# Designing a minibinder for an AcrR family regulator

The target is an AcrR family transcriptional regulator from Promicromonospora sukumoe.

Target sequence: MAIDLFLRDGYEAVTVDQIASAAGLSPRSFFRYFTGKEAVFTHMIDDTGSGIAHRLEARPSDEGSWLALRRSFDEVIQMLDDPGRSLPMMRLIYDTPVLYGGHLRKQAQWNELLTAALTARLATTPSDDERLRAGALAAAAVSCFEYARLEWVARDGGRSVAELLDLAMGAVHPLPDR

Starting binder sequence: SKEEEVMKIAAEIMEAIERERARIQRETGNADEPVKEILEEVLEELLSQGTPEAKRIAEIVLFHFQT

A model of the two together, with the target as the first chain:
Amino acid sequence: MAIDLFLRDGYEAVTVDQIASAAGLSPRSFFRYFTGKEAVFTHMIDDTGSGIAHRLEARPSDEGSWLALRRSFDEVIQMLDDPGRSLPMMRLIYDTPVLYGGHLRKQAQWNELLTAALTARLATTPSDDERLRAGALAAAAVSCFEYARLEWVARDGGRSVAELLDLAMGAVHPLPDR
Amino acid sequence: SKEEEVMKIAAEIMEAIERERARIQRETGNADEPVKEILEEVLEELLSQGTPEAKRIAEIVLFHFQT
């Protein structure tokens, strides 16, 4: 139904009303689909932007910044642990210009969110210098993760993203034993 | 193949959402909440179809916005 609407009208965005109308659903019928699944779905969708910062915030307060940043990627890494399913999806994103643009935007968003979360962890009243240091650490970690994902794709999933990330981040600054 | 068709449909859906995000951002300066609403409706519709193909498309779409 929604797929047919996208294909019929090309690549134009659709609204909630357009999807419901094309599916032949009244608002009451459409709302019925939300009651059991909505709670799970809302939670997953809410995590599309800020989840990485929440994971950094949840790290033990006595954990060093570089290790805490490394750990903040763990749930995204887990999404890549089955290359038979995830590698084609990652290739699609890299190979499709509009999607790659969205991927870069997400990395910029991660950098902003991780910088804010890390700044708050380092000081109660952060100075400009402390914000600069947090931003540099966050940017370095996000770049390491992107290099690890690019290498993972280049190796056709032959070595895990977690191992490649440990190698990339370890080249910048040592990671302590975990 | 079936997986190629699934990937193509998923890409078309994701591209449409990305273009709508860019338009809303230009017009209002805040695309975050509108895009979440669009994504919710698209994913719910896909999952309501109950087919393995629709589930795979939903997985690919969600993957893009989470990674």
């Amino acid at each position: 139904m929604a797929i047919d609407l996208f294909l019929r009208d090309g690549y134009e965005a659709v609204t909630v009303d357009q999807i419901a109308s094309a599916a032949g659903l009244s608002p009451r019928s459409f709302f019925r689909y939300f009651t059991g699944k909505e709670a799970v779905f809302t939670h997953m969708i809410d995590d599309t932007g800020s989840g990485i910062a929440h994971r950094l915030e949840a790290r033990p307060s006595d954990e060093g910044s570089w290790l805490a940043l490394r750990r903040s990627f763990d749930e995204v890494i887990q999404m890549l642990d089955d290359p038979g399913r995830s590698l084609p999806m990652m290739r699609l994103i890299y190979d499709t210009p509009v999607l790659y643009g969205g991927h870069l935007r997400k990395q910029a968003q991660w950098n902003e969110l991780l910088t804010a979360a890390l700044t708050a962890r380092l000081a109660t009243t952060p100075s400009d210098d402390e914000r600069l240091r947090a931003g540099a650490l966050a940017a370095a970690a996000v770049s390491c993760f992107e290099y690890a994902r690019l290498e993972w794709v280049a190796r056709d999933g032959g070595r895990s993203v977690a191992e490649l990330l440990d190698l990339a981040m370890g080249a910048v600054h040592p990671l302590p034993d975990r | 193949s079936k997986e190629e068709e699934v990937m193509k449909i998923a890409a078309e859906i994701m591209e449409a959402i990305e273009r709508e995000r860019a338009r809303i951002q230009r017009e209002t300066g805040n695309a975050d909440e509108p895009v979440k609403e669009i994504l919710e409706e698209v994913l719910e519709e896909l999952l309501s179809q109950g087919t393995p193909e629709a589930k795979r498309i939903a997985e690919i779409v969600l993957f893009h916005f989470q990674t």

Every structure here is computed, and so is every gain, loss or tie; nothing has been measured.

## Design 1

Q: The starting binder is the current lead. What do the replacements L43V in its helix 2 and I60Y in its helix 3 do?

A: The design ranks far worse. Binder L43 originally rests against target I45, and binder I60 against target M89 and L92. Shrinking one hydrophobic side chain and enlarging the other may spoil the fit, but the variant cannot be placed reliably.

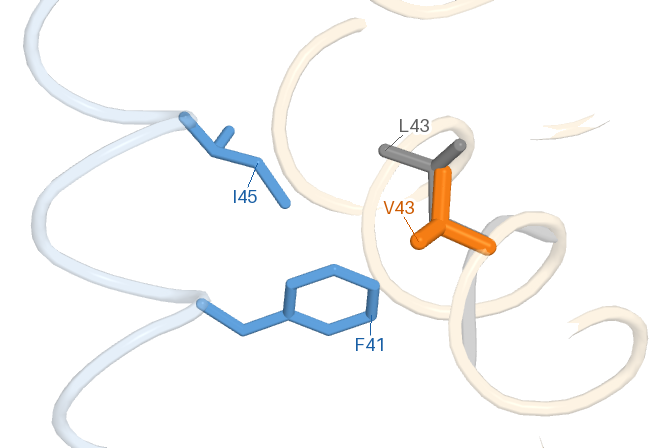
L43V overlaid on the earlier pose near target F41 and I45, with the old side chain gray, the new one orange and target residues blue. Dashes in these pictures mark polar contacts in a single prediction; the text counts only contacts that most of the models share.

## Design 2

Q: How does the binder fare with E12M, E41I and E59W, one in each helix?

A: It comes out far behind in the prediction. In the current lead, E41 contacts target V16, while E12 and E59 graze target L7 and M89, respectively. With all three glutamates made hydrophobic, no dependable binding position emerges to show which change matters.

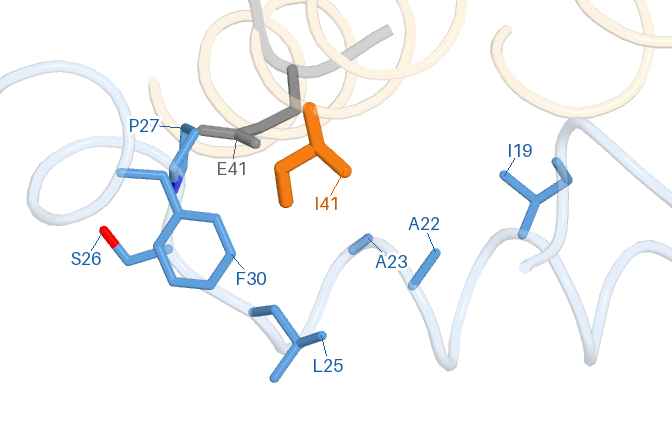
E41I with target I19, L25, P27 and F30.

## Design 3

Q: What about E20R in helix 1, with R56L and F65L in helix 3?

A: This ranks far worse than the current lead. The binder shifts, and its position 65 trades a faint contact with target T48 for a backbone hydrogen bond to target K106. Binder R20 now brushes target G10 and Y11, binder position 56 still skims target M89, and binder E18 gains a salt bridge to target R105. These contacts do not explain the drop.

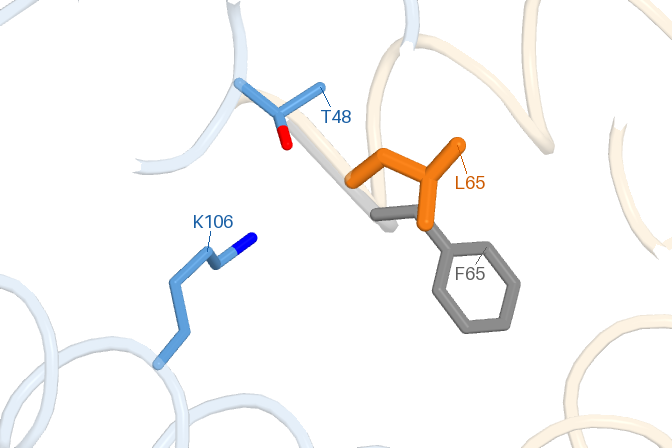
F65L with target T48 and K106.

## Design 4

Q: What follows from E15P in helix 1 and E45D in helix 2?

A: The pair falls far behind in the prediction, with no trustworthy placement. Binder E15 has no lasting target contact to lose, but proline tends to disrupt helices. Binder E45 lies against target I19, and aspartate has less reach. Either replacement could be responsible.

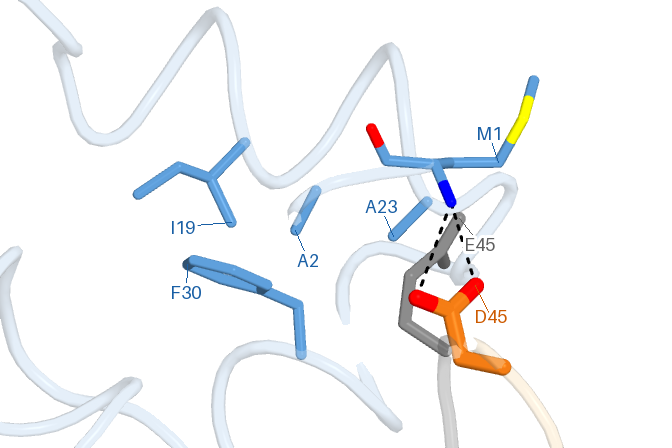
E45D with target I19, A23 and F30.

## Design 5

Q: How do L46V and Q49R in helix 2 combine with E59Q in helix 3?

A: Together they rank far worse. Beforehand, binder L46 sits against target I3, while binder Q49 and E59 lightly touch target M1 and M89. The shorter valine might lose hydrophobic contact, though the new complex is too uncertain to tell.

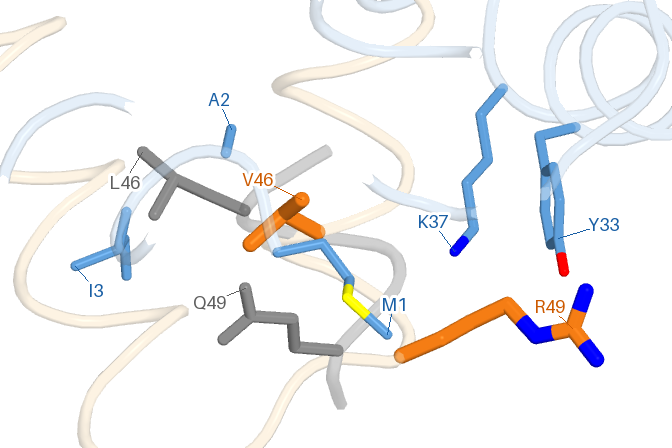
Q49R and L46V overlaid on the earlier pose near target M1, I3, Y33 and K37.

## Design 6

Q: What if E59Q is paired with R19K in helix 1?

A: The prediction puts this design far behind. In a shifted pose, binder K19 meets target V98, where arginine had no regular partner. Binder Q59 hydrogen-bonds to target R85, where glutamate only grazed target M89. Binder E18 also pairs with target R105, so added contacts alone do not ensure a better ranking.

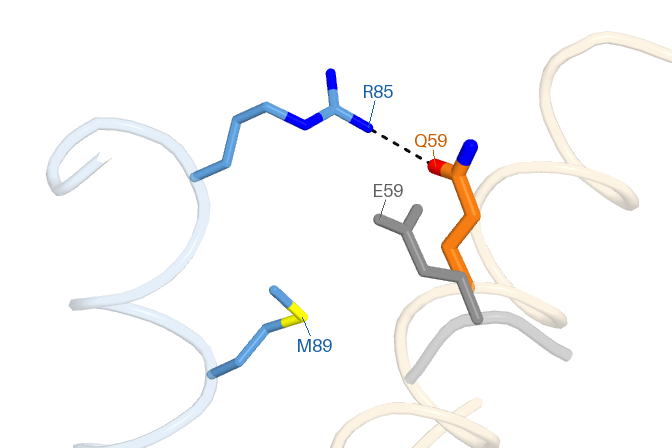
E59Q with target R85 and M89.

## Design 7

Q: What happens with I9Q and R19D, both in helix 1?

A: The design ranks far worse, leaving the starting binder as the current lead. Binder I9 lies against target I3, a hydrophobic partner that may suit glutamine poorly. R19D reverses a charge at a position without sustained target contact. The variant's placement is unreliable, so the cause stays open.

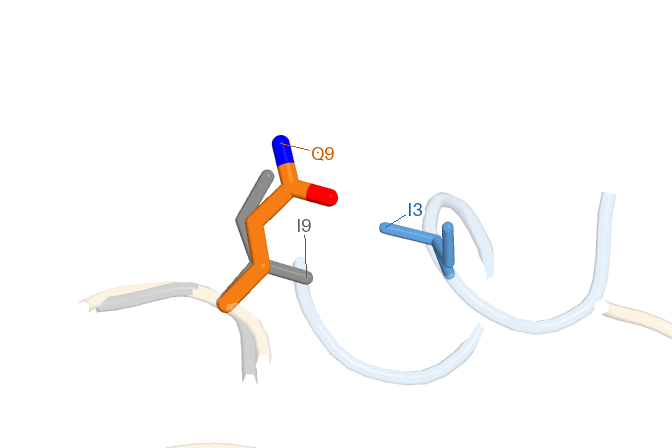
I9Q overlaid on the earlier pose beside target I3.

## Design 8

Q: What is the effect of M14A in helix 1 and H64Y in helix 3?

A: This design ranks better and becomes the current lead. Binder H64 only brushes target H103 and K106, whereas tyrosine settles against target I93, L99 and K106. It hydrogen-bonds to the backbone of L99, and its own backbone bonds to K106. Binder position 14 still contacts target L99 as alanine.

The pose also shifts, bringing binder E18, E59 and Q66 to target R105, M89 and M44, respectively. A larger ring and a smaller neighbor may fit better around target L99, but neither replacement is tested alone.

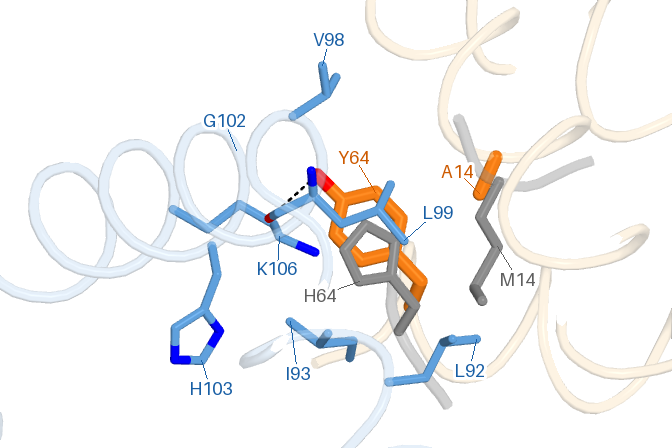
H64Y and M14A with target I93, L99, H103 and K106.

## Design 9

Q: Where do E41R in helix 2 and Q66K in helix 3 take the design?

A: It comes out ahead in the prediction, and both replacements carry forward. Binder K66 keeps glutamine's hydrogen bonds to target M44 and T48 and its contact with target M79, while adding a bond to the backbone of target D46. Binder position 41 goes from grazing target P27 to sitting near target K37, a normally unfavorable meeting of positive charges.

As the binder moves, its F63 reaches target M79 and its T67 backbone bonds to target R149, while its Y64 loses the bond to target L99. The gain cannot be assigned to either replacement.

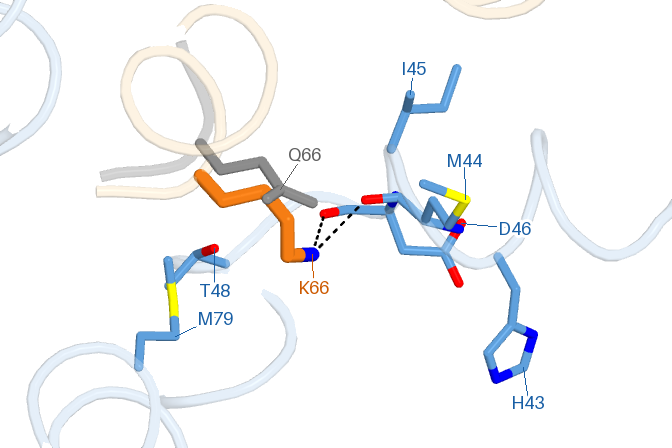
Q66K with target M44, D46, T48 and M79.

## Design 10

Q: How do E40R in helix 2 and K66M in helix 3 compare?

A: They rank about the same and are not kept. Binder position 40 moves from target I45 to F41. Binder M66 loses lysine's hydrogen bonds to the target backbone at M44 and D46, but retains the contacts with target T48 and M79. The lost bonds therefore seem dispensable, unless E40R compensates.

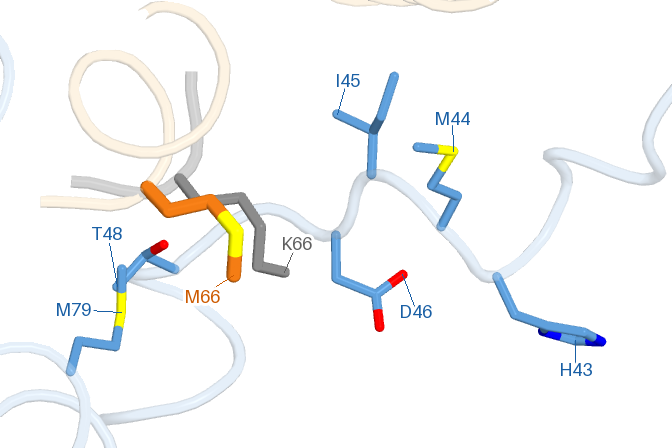
K66M with target M44, D46, T48 and M79.

## Design 11

Q: What do Y64F and K66Y do at the end of helix 3?

A: They put the design far behind in the prediction. Binder F64 keeps target I93 and L99 and adds M89 and L92, but leaves target K106. The backbone bond to K106 passes to binder Y66, which also hydrogen-bonds to target D47 and E75 in place of lysine's partners.

Elsewhere, binder E44 loses target F41, and binder R56 and E59 lose target M89. The missing hydroxyl at 64 or the bulky ring at 66 may drive this rearrangement.

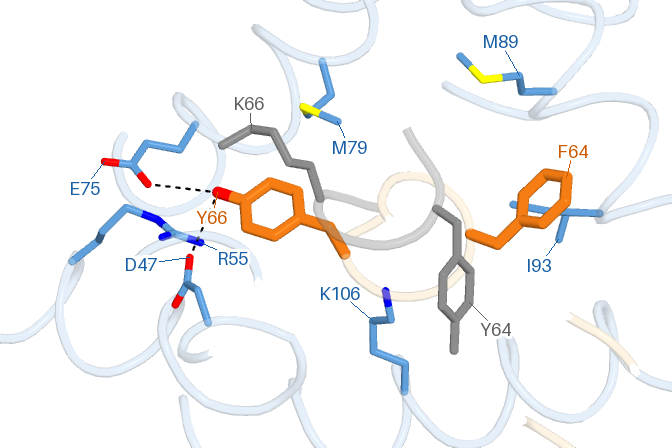
K66Y and Y64F with target D47, E75, M79, I93 and K106.

## Design 12

Q: What if K8R in helix 1 accompanies K66Q, restoring the original glutamine?

A: The result is roughly a tie, so the current lead stays. Binder position 8 has no lasting target contact either way. Binder Q66 gives up the bond to target D46 but keeps target M44, T48 and M79, while binder Y64 regains its bond to target L99. Lysine does not appear essential at 66.

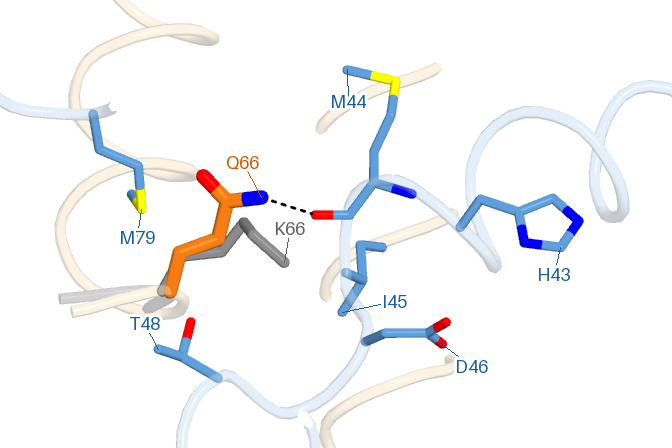
K66Q with target M44, D46, T48 and M79.

## Design 13

Q: And K8R with R41E, which restores the glutamate in helix 2?

A: This ranks about level and is not adopted. Neither binder R8 nor E41 holds a target contact, and the like-charge encounter with target K37 disappears. With K8R present, either replacement from design 9 can thus be undone at little predicted cost, leaving that earlier gain unexplained.

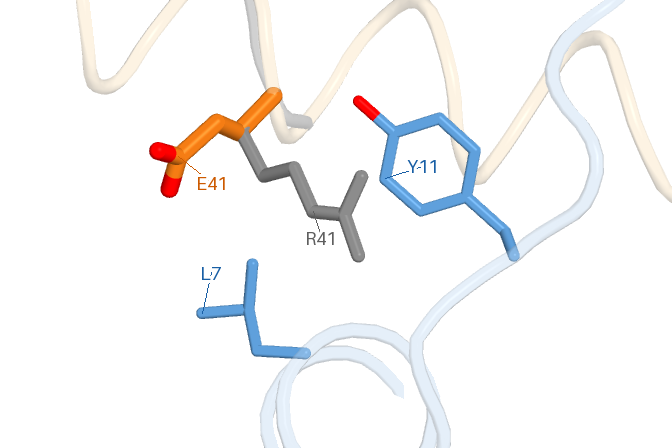
R41E near target L7 and Y11, with the old binder overlaid on the new pose.

## Design 14

Q: What comes of M7F and A11K in helix 1, plus K55A in helix 3?

A: The design comes out ahead in the prediction and becomes the current lead. Binder F7 keeps methionine's contacts with target P88 and L92 and adds M89. Binder K11 touches target L92 as alanine does, but also reaches T96. Binder position 55 has no consistent partner before or after.

The larger side chains may cover this mostly hydrophobic patch more fully, though the three replacements are not separated. The accompanying shift costs binder R56 its contact with target M89, and binder T67 its bond to target R149.

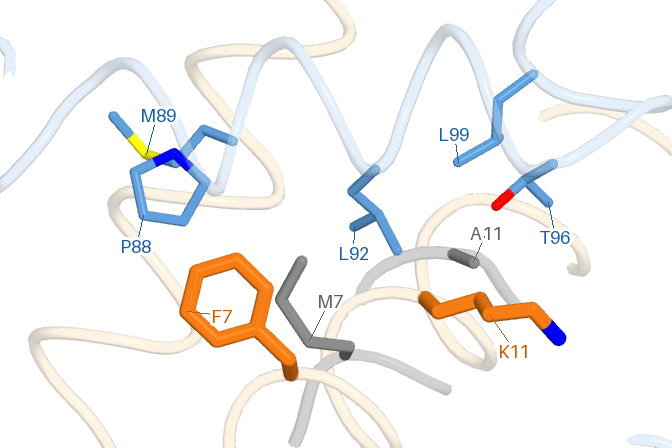
M7F and A11K with target P88, M89, L92 and T96.

## Design 15

Q: How does the binder respond to I13D in helix 1 and S48Q in helix 2?

A: Its ranking hardly moves, and the current lead stands. Binder position 13 loses a glancing contact with target F6, while binder position 48 engages the target in neither form. Their marginal roles may explain the tolerance.

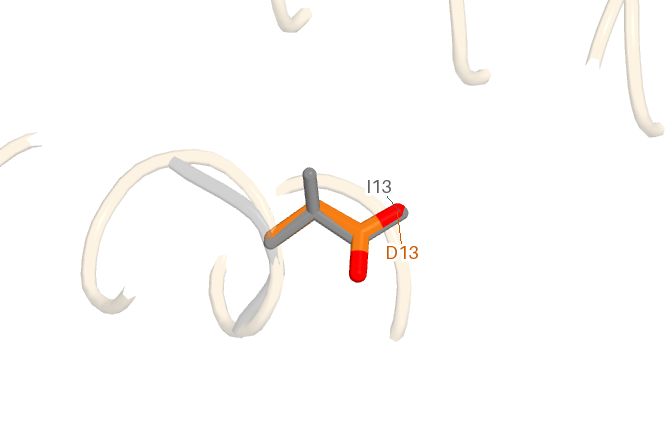
I13D with the old binder overlaid on the new pose and no target residue close enough to draw.

## Design 16

Q: What do I38K and L47V change in helix 2?

A: The prediction is about even, so neither is kept. In a shifted pose, binder V47 rests against target F30 and F41, where leucine only skims F30. Binder position 38 remains without a regular partner. The added aromatic contact brings no evident net benefit.

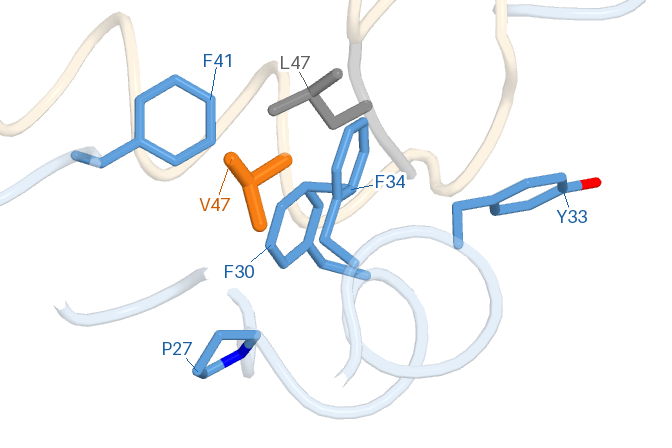
L47V with target F30, Y33, F34 and F41.

## Design 17

Q: How does L46F in helix 2 fare alongside F63M in helix 3?

A: The pair ranks far worse and is dropped. Binder F63 nestles among target M79, L80, M89, M90 and I93, whereas methionine reaches only target S86 and M89. The binder shifts, its F7 loses target L92, and its K36 loses a salt bridge to target D46.

Binder position 46 has no stable target contact in either design. Losing the ring at 63 is therefore the likelier cause, although L46F could disturb the binder's own fold.

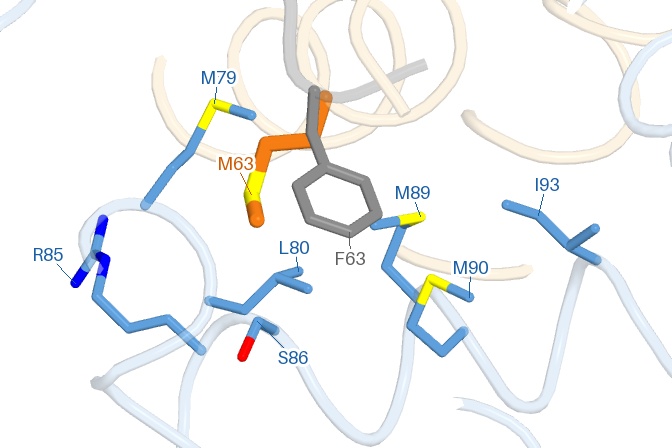
F63M with target M79, L80, S86, M89, M90 and I93.

## Design 18

Q: What happens when F7M and R21Y in helix 1 join R41E in helix 2?

A: They finish about level with the current lead, which is retained. Binder M7 loses target M89 but keeps P88 and L92. Binder Y21 lies against target R105 without arginine's like charge and hydrogen-bonds to target Q109. Binder position 41 stays unengaged. Gains and losses may cancel, or each may simply be small.

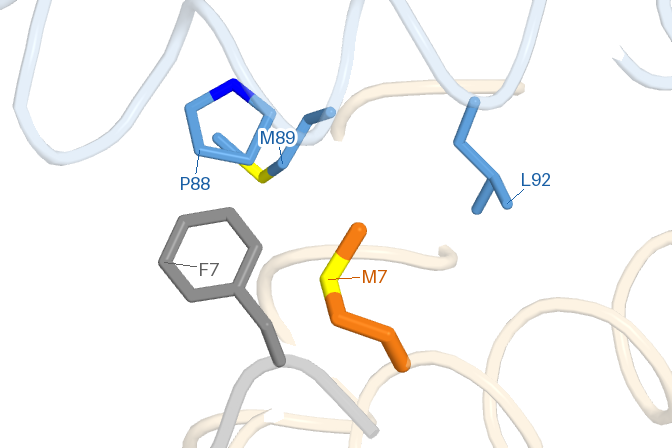
F7M with target P88, M89 and L92.

## The overall best design

Design 14 is the best overall. It carries M7F, A11K, M14A, E41R, K55A, H64Y and Q66K, ranks far better than the start, and has a confidently predicted interface.

Final binder sequence: SKEEEVFKIAKEIAEAIERERARIQRETGNADEPVKEILERVLEELLSQGTPEAARIAEIVLFYFKT

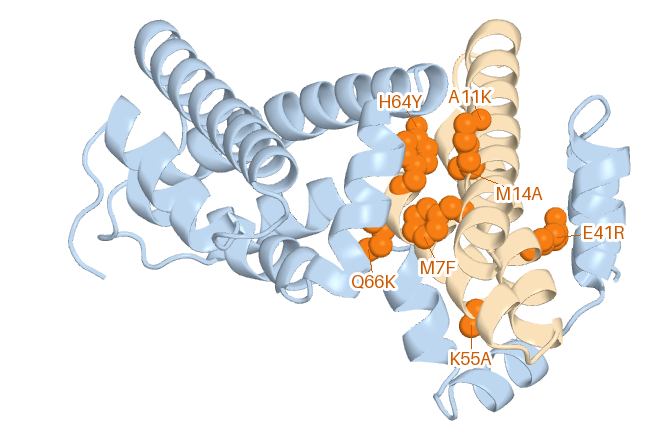
The final complex, with the target pale blue, the binder pale orange and side chains that differ from the start as orange spheres.

## What this target wants from a binder

The predictions favor aromatic side chains on binder helix 3: F63 in the target's methionine-rich patch around M79, M89 and M90, and Y64 against target I93 and L99. Binder position 66 accepts flexible lysine, glutamine or methionine, each keeping a backbone bond to target T48.

On binder helix 1, the favored combination is hydrophobic F7 by target P88 and L92, long K11 reaching target T96, and small A14 against target L99. Methionine also appears workable at 7. On helix 2, binder L39 and L43 supply hydrophobic contact with target I45 and F41. Binder E18, K36 and E59 form modelled salt bridges with target R105, D46 and R85, respectively, although the first also occurs in poorly ranked designs.

The predictions disfavor combinations that remove the ring at binder position 63, pair Y64F with K66Y, pair L43V with I60Y, or put proline in helix 1. Since every design changes several residues, these cautions apply more firmly to the combinations than to any single replacement.